# Side-chain recognition between a minibinder and a DUF2247 family protein

The target was a DUF2247 family protein from Bacillales, possibly a single domain of it. Its binding site was a mostly helical surface bearing both aromatic and charged side chains.

Target sequence: MYKTEIITKNGFDCNWSTLFIGRQFNLISALEVTNYAVKYLENNPNANNELMLELAWEQEEVKVDNILESITSDSSSEDMKREYHKWLYSTVKETYSHSSDEDIFEEIENIFSIFNTPENMYDFFRKVSDAFYYPHDSKNTIKELVEEFLETEKELIFK

Starting binder sequence: MMTKKEAIDKLKDLLRQAVKAKENGDPSFSDILSQAEDVFDEHLKGKDPLVDALFDKVIENKDNAKLFQRAVYYLIVNVQDRVLNN

Backbone model:
């Protein structure tokens, strides 16, 4: 599992919808959500939101997810898509930064699985797979393909 | 009456379910995979030689969860582009 720091270290805002998407893909623990709620209330002492107060004390994973869903219920589909792209960018970037050339394909396979084979990764994953199986026929290295993918995802976050 | 796109979407969904069922040792795996085979045979088989070969790889690897997942993923990322754009 990750920490929300992989989001913020890339300059992305981390908010309640970020946490919700992170939970939907099992990228962060329920404890990470609870810790975020505690920090939020410390920094916003006049917040009157009963759900955020409840979330700061909640220890059951299912209840944490239900409360977080309620907090984010007014978020638009477009806002949730942006938060999805923050996670996809940040997980691929983290993997790219730490994986060897030998391991990077398997790590990208793991990311593709985690996000439930998303269509916006099809072209990227196909090219990476082709470069892995047929490296002498490929125009680009896997690392070059990753860099290109990250630039595309960053544009979708800031569009 | 099912369009090519609808068949592709259904195949992808069934294969995602099959990957999860295989990972978890779920006894429904064989039924889910059989449904995927029916969709492929009825709507997609013969439309592209690479897609046919990739589906054969999926079936060949059904007894190994890791190899099955790899075969499924490679089929998933190729089937739509190959069938709808050619």
């Amino acid at each position: 599992m990750y920490k929300t720091e992989i989001i913020t270290k890339n300059g992305f805002d981390c908010n309640w919808s970020t946490l919700f998407i992170g939970r939907q893909f099992n990228l962060i623990s329920a404890l990470e959500v609870t810790n975020y709620a505690v920090k939020y209330l410390e920094n916003n002492p006049n917040a009157n939101n009963e759900l955020m107060l409840e979330l700061a004390w909640e220890q059951e994973e299912v209840k944490v997810d239900n409360i977080l869903e309620s907090i984010t219920s007014d978020s638009s589909s477009e806002d949730m898509k942006r938060e999805y792209h923050k996670w996809l960018y940040s997980t691929v970037k983290e993997t790219y930064s730490h994986s060897s050339d030998e391991d990077i394909f398997e790590e990208i396979e793991n990311i593709f699985s985690i996000f439930n084979t998303p269509e916006n990764m099809y072209d990227f994953f196909r090219k990476v797979s082709d470069a892995f199986y047929y490296p002498h026929d490929s125009k680009n290295t896997i690392k070059e393909l990753v860099e290109e993918f990250l630039e595309t995802e960053k544009e979708l976050i800031f569009k | 009456m099912m369009t090519k796109k609808e068949a592709i979407d259904k195949l992808k969904d069934l294969l995602r379910q099959a990957v999860k069922a295989k990972e978890n040792g779920d006894p429904s795996f064989s039924d889910i995979l059989s449904q995927a085979e029916d969709v492929f045979d009825e709507h997609l088989k013969g439309k592209d030689p690479l897609v046919d070969a990739l589906f054969d790889k999926v079936i060949e690897n059904k007894d190994n969860a890791k190899l099955f997942q790899r075969a499924v993923y490679y089929l998933i990322v190729n089937v739509q582009d190959r069938v709808l754009n050619n």

The site comprised the target's helical residues F105, E106, E109, N110, F112, S113, E119, Y122, F125, R126, S129 and Y133, with N116 and T117 in a loop. The binder had 86 residues, so every residue numbered above 100 belongs to the target; all others named here are the binder's.

The starting binder presented K12 and R16 from its first helix and R70, Y73, Y74, I76 and V77 from its fourth. Each design was made from the best design so far. All structures and binding outcomes were computed, not measured.

## 1. K20R, K66L and Y74H

For the binder carrying K20R, K66L and Y74H, predicted association was disfavored relative to the starting design. Y74 had rested on target S129 and hydrogen-bonded to D130, while both lysines had been marginal. The variant bound in a different orientation, with H74 at T117, L66 on Y122, and R20 forming salt bridges with D130 and D137. The new contacts apparently did not repay the loss of the original arrangement.

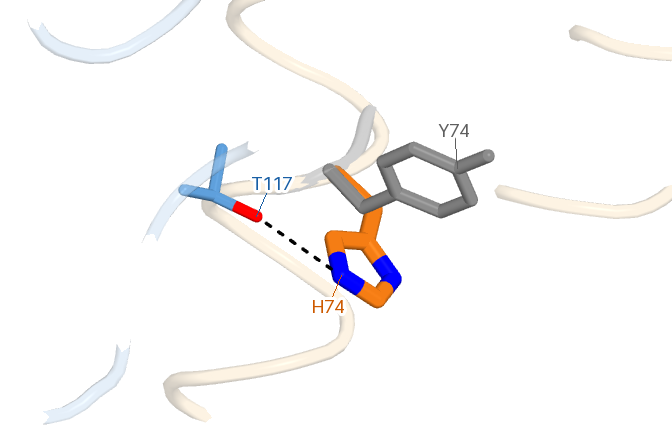
Y74H near target T117, with the old binder laid onto the new pose; the old side chain is gray, the new one orange and target residues blue. Dashes in these pictures mark polar contacts in a single prediction; the text counts only contacts that most of the models share.

## 2. R70L, Y73Q and Y74F

With the starting design as the baseline, R70L, Y73Q and Y74F sharply lowered predicted affinity. R70 had formed a salt bridge with target E109, and Y73 had lain against F112, S113, T117 and F125. The substitutions removed that charge, that ring and the hydroxyl of Y74 together. No reliable complex emerged, and their separate costs remained unknown.

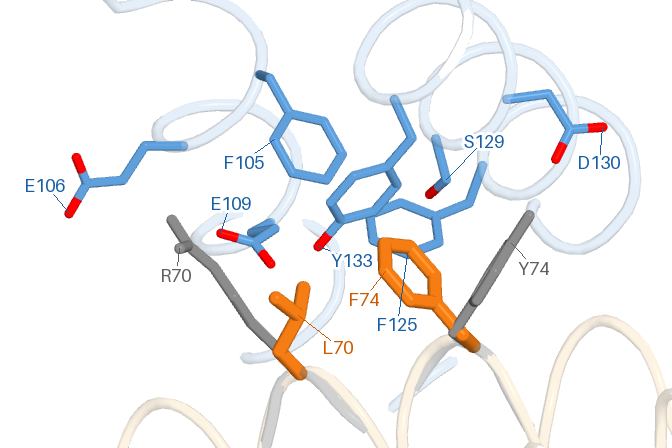
Y74F and R70L laid onto the earlier pose, near target E109, F125, S129 and D130.

## 3. V77R

V77R alone was predicted to bind far more weakly than the starting design. Valine had nestled among target F112, Y122, F125 and R126, whereas the variant could not be placed with confidence. A largely aromatic pocket bordered by an arginine probably could not accommodate a long, positively charged side chain.

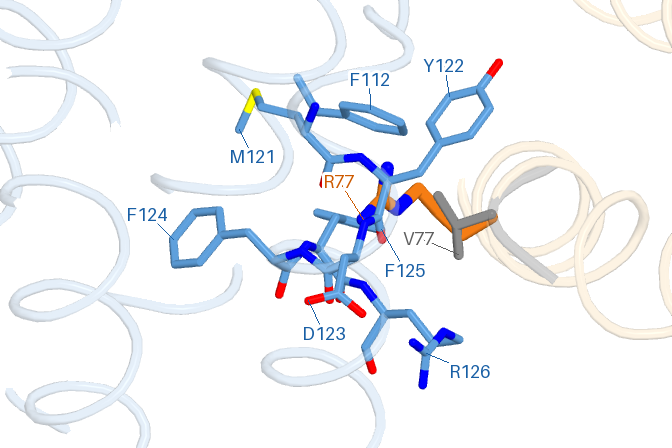
V77R laid onto the earlier pose, among target F112, Y122, F125 and R126.

## 4. K20R, R70G and V77S

The binder with K20R, R70G and V77S was a much weaker predicted hit than the starting design. Its position on the target was uncertain. Glycine could not preserve the salt bridge to target E109 and tends to destabilize helices, while serine offered less nonpolar surface than valine. Either change could have contributed.

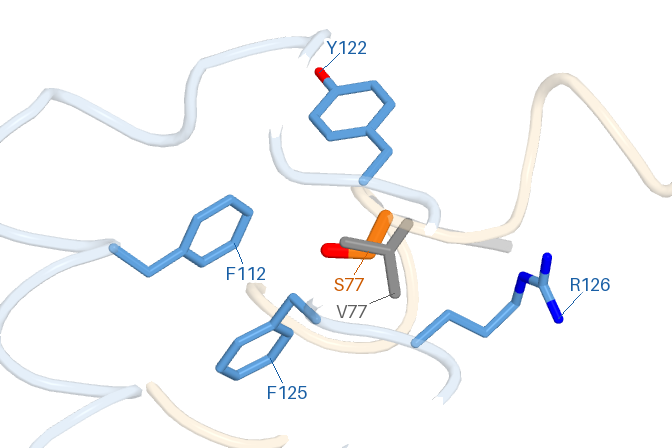
V77S laid onto the earlier pose, facing target F112, Y122, F125 and R126.

## 5. V77K

In the prediction, the V77K variant engaged the target far less strongly than the starting design did. Like arginine, lysine yielded no dependable binding mode. These two single substitutions suggested that the pocket filled by valine tolerated length and positive charge poorly, without distinguishing the two effects.

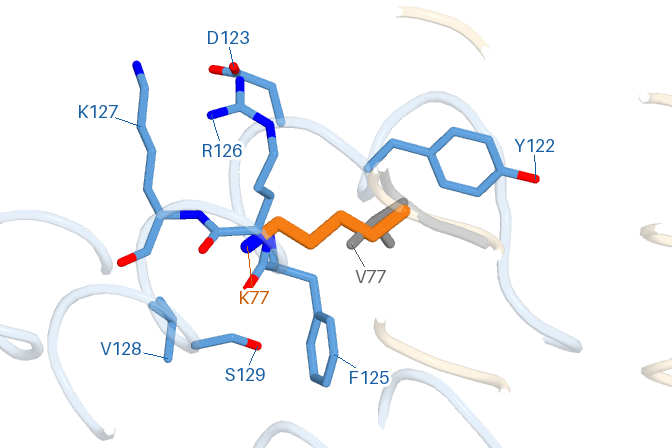
V77K laid onto the earlier pose, beside target Y122, F125, R126 and S129.

## 6. L75I

Under L75I, the interface was predicted to become stronger, and this became the best design so far. Neither side chain at position 75 made a persistent target contact, but the neighbors shifted. Y74 exchanged its hydrogen bond to target D130 for one to S129 and settled against F125, while I76 reached T117. The β-branched isoleucine may have acted indirectly, by adjusting how the fourth helix sat.

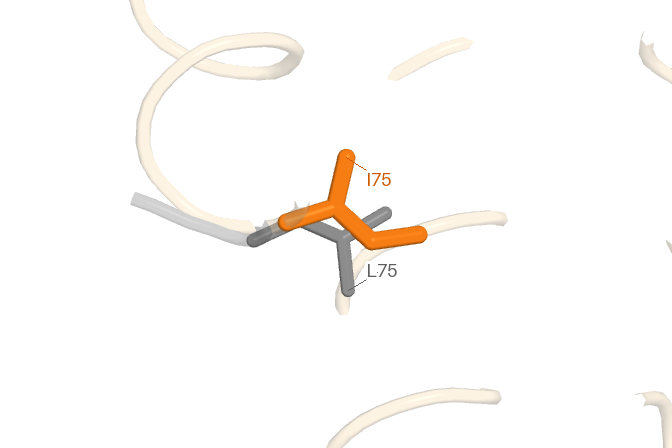
L75I, with no target residue close enough to be drawn.

## 7. K12Y and Y73F

For the binder carrying K12Y and Y73F, computed association was favored over design 6, and both substitutions were carried forward. K12 had formed a salt bridge with target E119 and a hydrogen bond to Y122; Y12 lay against Y122 instead. F73 gave up the hydrogen bond to S113 but retained all four packing partners and added E109, suggesting that the ring mattered more than the hydroxyl.

Nearby, N78 met target R126, and Y74 traded its F125 contact and S129 hydrogen bond for contacts with D130 and Y133. Neither substitution could be credited alone.

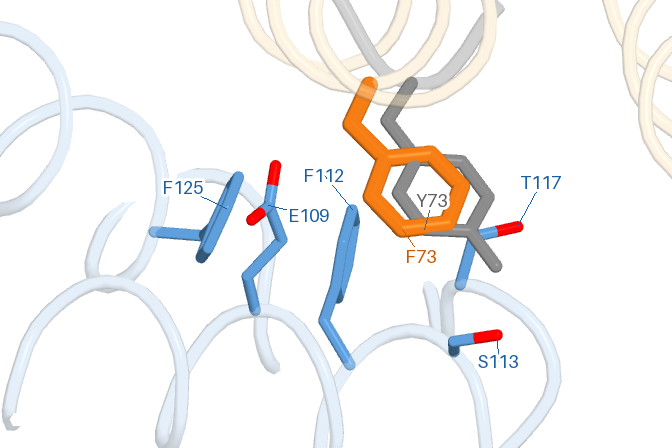
Y73F among target E109, F112, S113, T117 and F125.

## 8. R16Y, F73H and V77L

With design 7 as the baseline, R16Y, F73H and V77L greatly lowered modelled affinity. R16 had hydrogen-bonded to target T117 and Y122, while F73 and V77 had shared F112 and F125. The variant's geometry was too uncertain to interpret. Loss of the arginine, a more polar ring at 73 and extra bulk at 77 were all plausible causes.

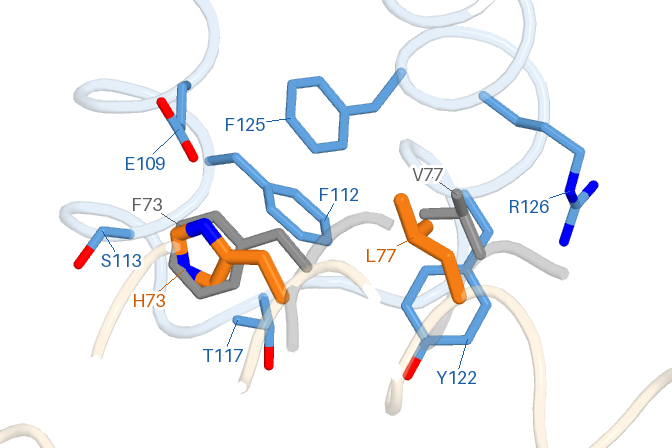
V77L and F73H near target F112, T117, Y122 and F125.

## 9. V77L and Q80Y

Against the best design so far, V77L with Q80Y gave far weaker predicted binding. Q80 had hydrogen-bonded to target E119, and no trustworthy arrangement was found for the variant. Leucine at 77 had now appeared in two heavy losses, consistent with a pocket sensitive to shape, although it was never tested alone.

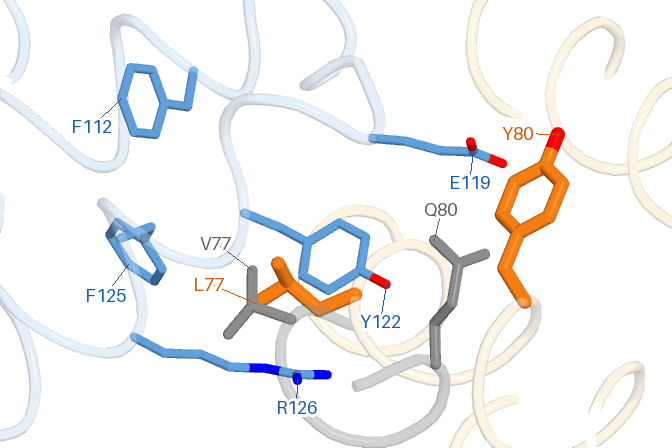
V77L and Q80Y near target F112, E119, Y122, F125 and R126.

## 10. L50E

The binder with L50E was a weaker predicted hit than the best design so far. Position 50, in the third helix, had no lasting contact with the target as either residue. Elsewhere, R70 lost its packing against target F105 and Y133, and Y74 left Y133, while K20 gained a hydrogen bond to N116 and I76 met T117. No direct contact explained the result.

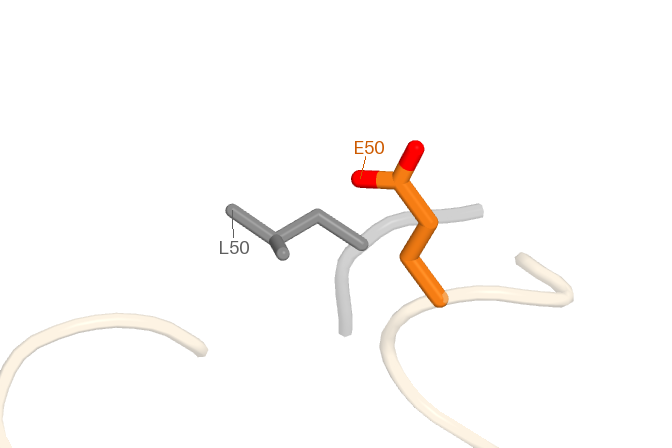
L50E, with no target residue near enough to be shown.

## 11. R16K, K20S and R70A

The variant with R16K, K20S and R70A was computed to engage the target much less strongly than the best design so far. K16 still hydrogen-bonded to target T117 but lacked arginine's bonds to the T117 backbone and Y122. Position 20 lost only a glancing contact with N116. Alanine at 70 merely brushed E109 and Y133, where arginine had supplied a salt bridge to E109 and packing against F105, E109 and Y133. The two arginines therefore seemed the likelier sources of the loss.

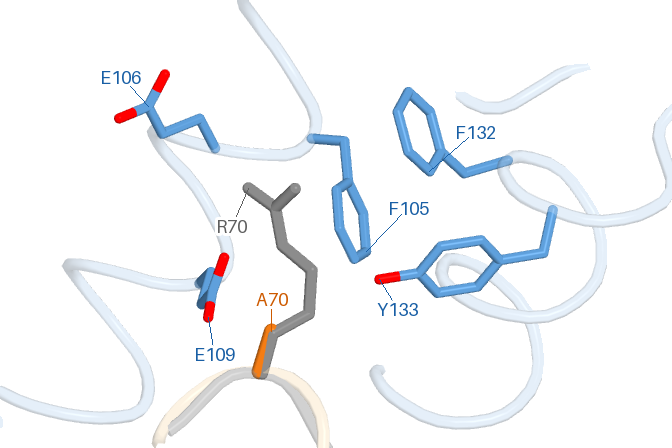
R70A near target F105, E106, E109 and Y133.

## 12. K20R, V77K and Q80F

Under K20R, V77K and Q80F, the interface was expected to become far weaker than in the best design so far. No convincing complex was obtained. V77K had been damaging on its own in design 5 and may have sufficed here; phenylalanine at 80 also could not replace glutamine's hydrogen bond to target E119.

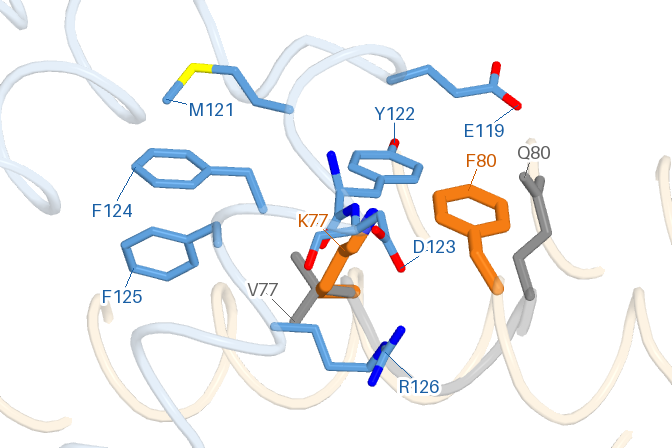
V77K and Q80F laid onto the earlier pose, near target E119, Y122, F125 and R126.

## 13. F73D and D81F

For the binder carrying F73D and D81F, predicted association was strongly disfavored relative to the best design so far. Aspartate at 73 kept packing only against target F112 and brought a negative charge close to E109. The salt bridge from K66 to target E106 and the contact of R70 with F105 also disappeared. F81 leaned on R126, which D81 had only grazed, but this apparently could not offset the lost ring and the likely repulsion.

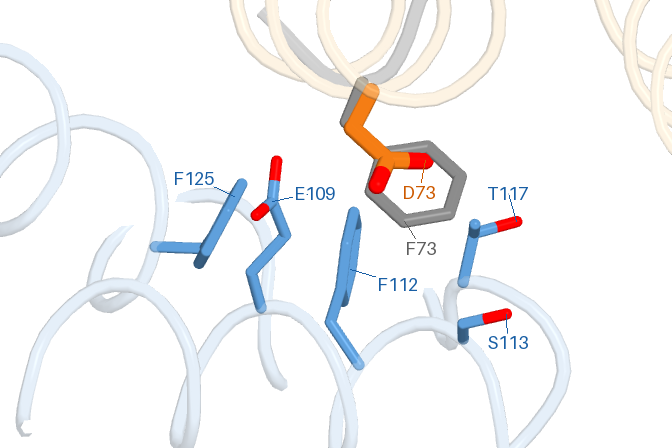
F73D among target E109, F112, S113, T117 and F125.

## 14. Y12K, L50E and Q69R

With design 7 still the baseline, Y12K, L50E and Q69R raised predicted affinity, and all three were kept. Q69 had scarcely reached target E109 and S113; the longer R69 lay along E109 and hydrogen-bonded to N110, placing positive charge by an acidic patch. The restored K12 hydrogen-bonded to Y122, while R16 lost its bonds to Y122 and the T117 backbone. R70 exchanged packing against Y133 for a hydrogen bond, and Y74 regained F125 and its bond to S129.

R69 offered a plausible explanation but was not isolated. L50E, unfavorable alone, may have been outweighed or may have behaved differently in this company.

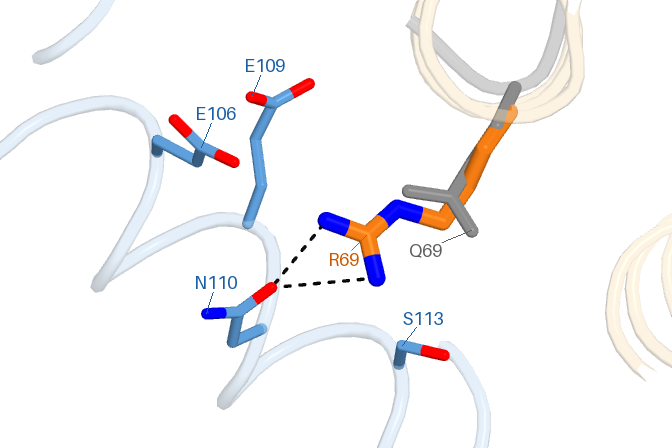
Q69R beside target E106, E109, N110 and S113.

## 15. F73I

Compared with design 14, F73I gave far weaker predicted binding. Isoleucine still touched target E109, F112 and F125 but no longer reached S113 or T117. R69 also lost its packing against E109, although R16 recovered its bond to the T117 backbone. Hydrophobicity alone seemed insufficient at a position where a broad, flat ring had spanned the site.

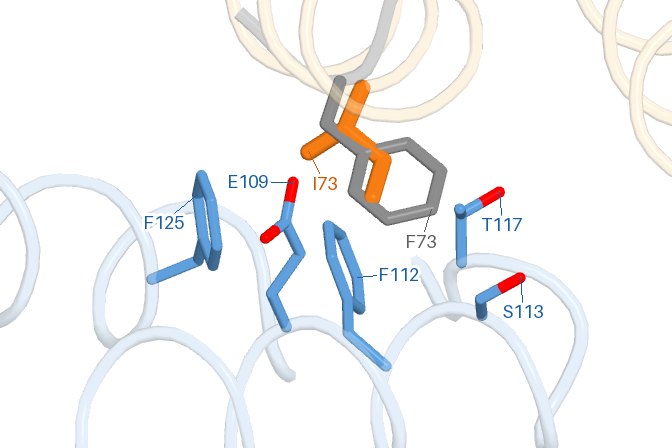
F73I among target E109, F112, S113, T117 and F125.

## The final design

Design 14 was the best overall, with a confidently modelled interface and far better predicted binding than the start. Its net substitutions were L50E, Q69R, Y73F and L75I, position 12 having returned to lysine.

Final binder sequence: MMTKKEAIDKLKDLLRQAVKAKENGDPSFSDILSQAEDVFDEHLKGKDPEVDALFDKVIENKDNAKLFRRAVFYIIVNVQDRVLNN

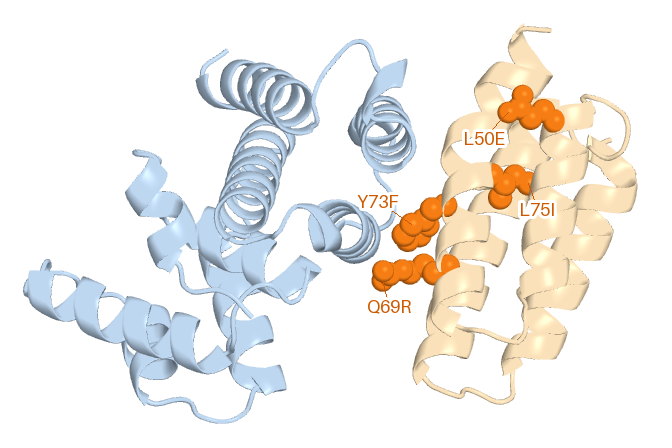
The final complex, with the target pale blue, the binder pale orange and side chains that differ from the start as orange spheres.

## What the target wanted from a binder

The predictions favored a nonpolar center on the binder's fourth helix: a phenylalanine or tyrosine ring at 73 across target F112, S113, T117 and F125, and a compact valine at 77 among F112, Y122, F125 and R126. Y74 and I76 flanked this center, and isoleucine at 75 appeared to help indirectly.

Around it, the favored design carried long basic side chains. K66, R69 and R70 faced the acidic patch at target E106 and E109, while K12 and R16 hydrogen-bonded to Y122 and T117, respectively.

The predictions argued most directly against lysine or arginine at 77 and isoleucine at 73. With less certainty, because the substitutions came in groups, they also disfavored serine or leucine at 77, aspartate, glutamine or histidine at 73, and removal of the arginines at 16 and 70.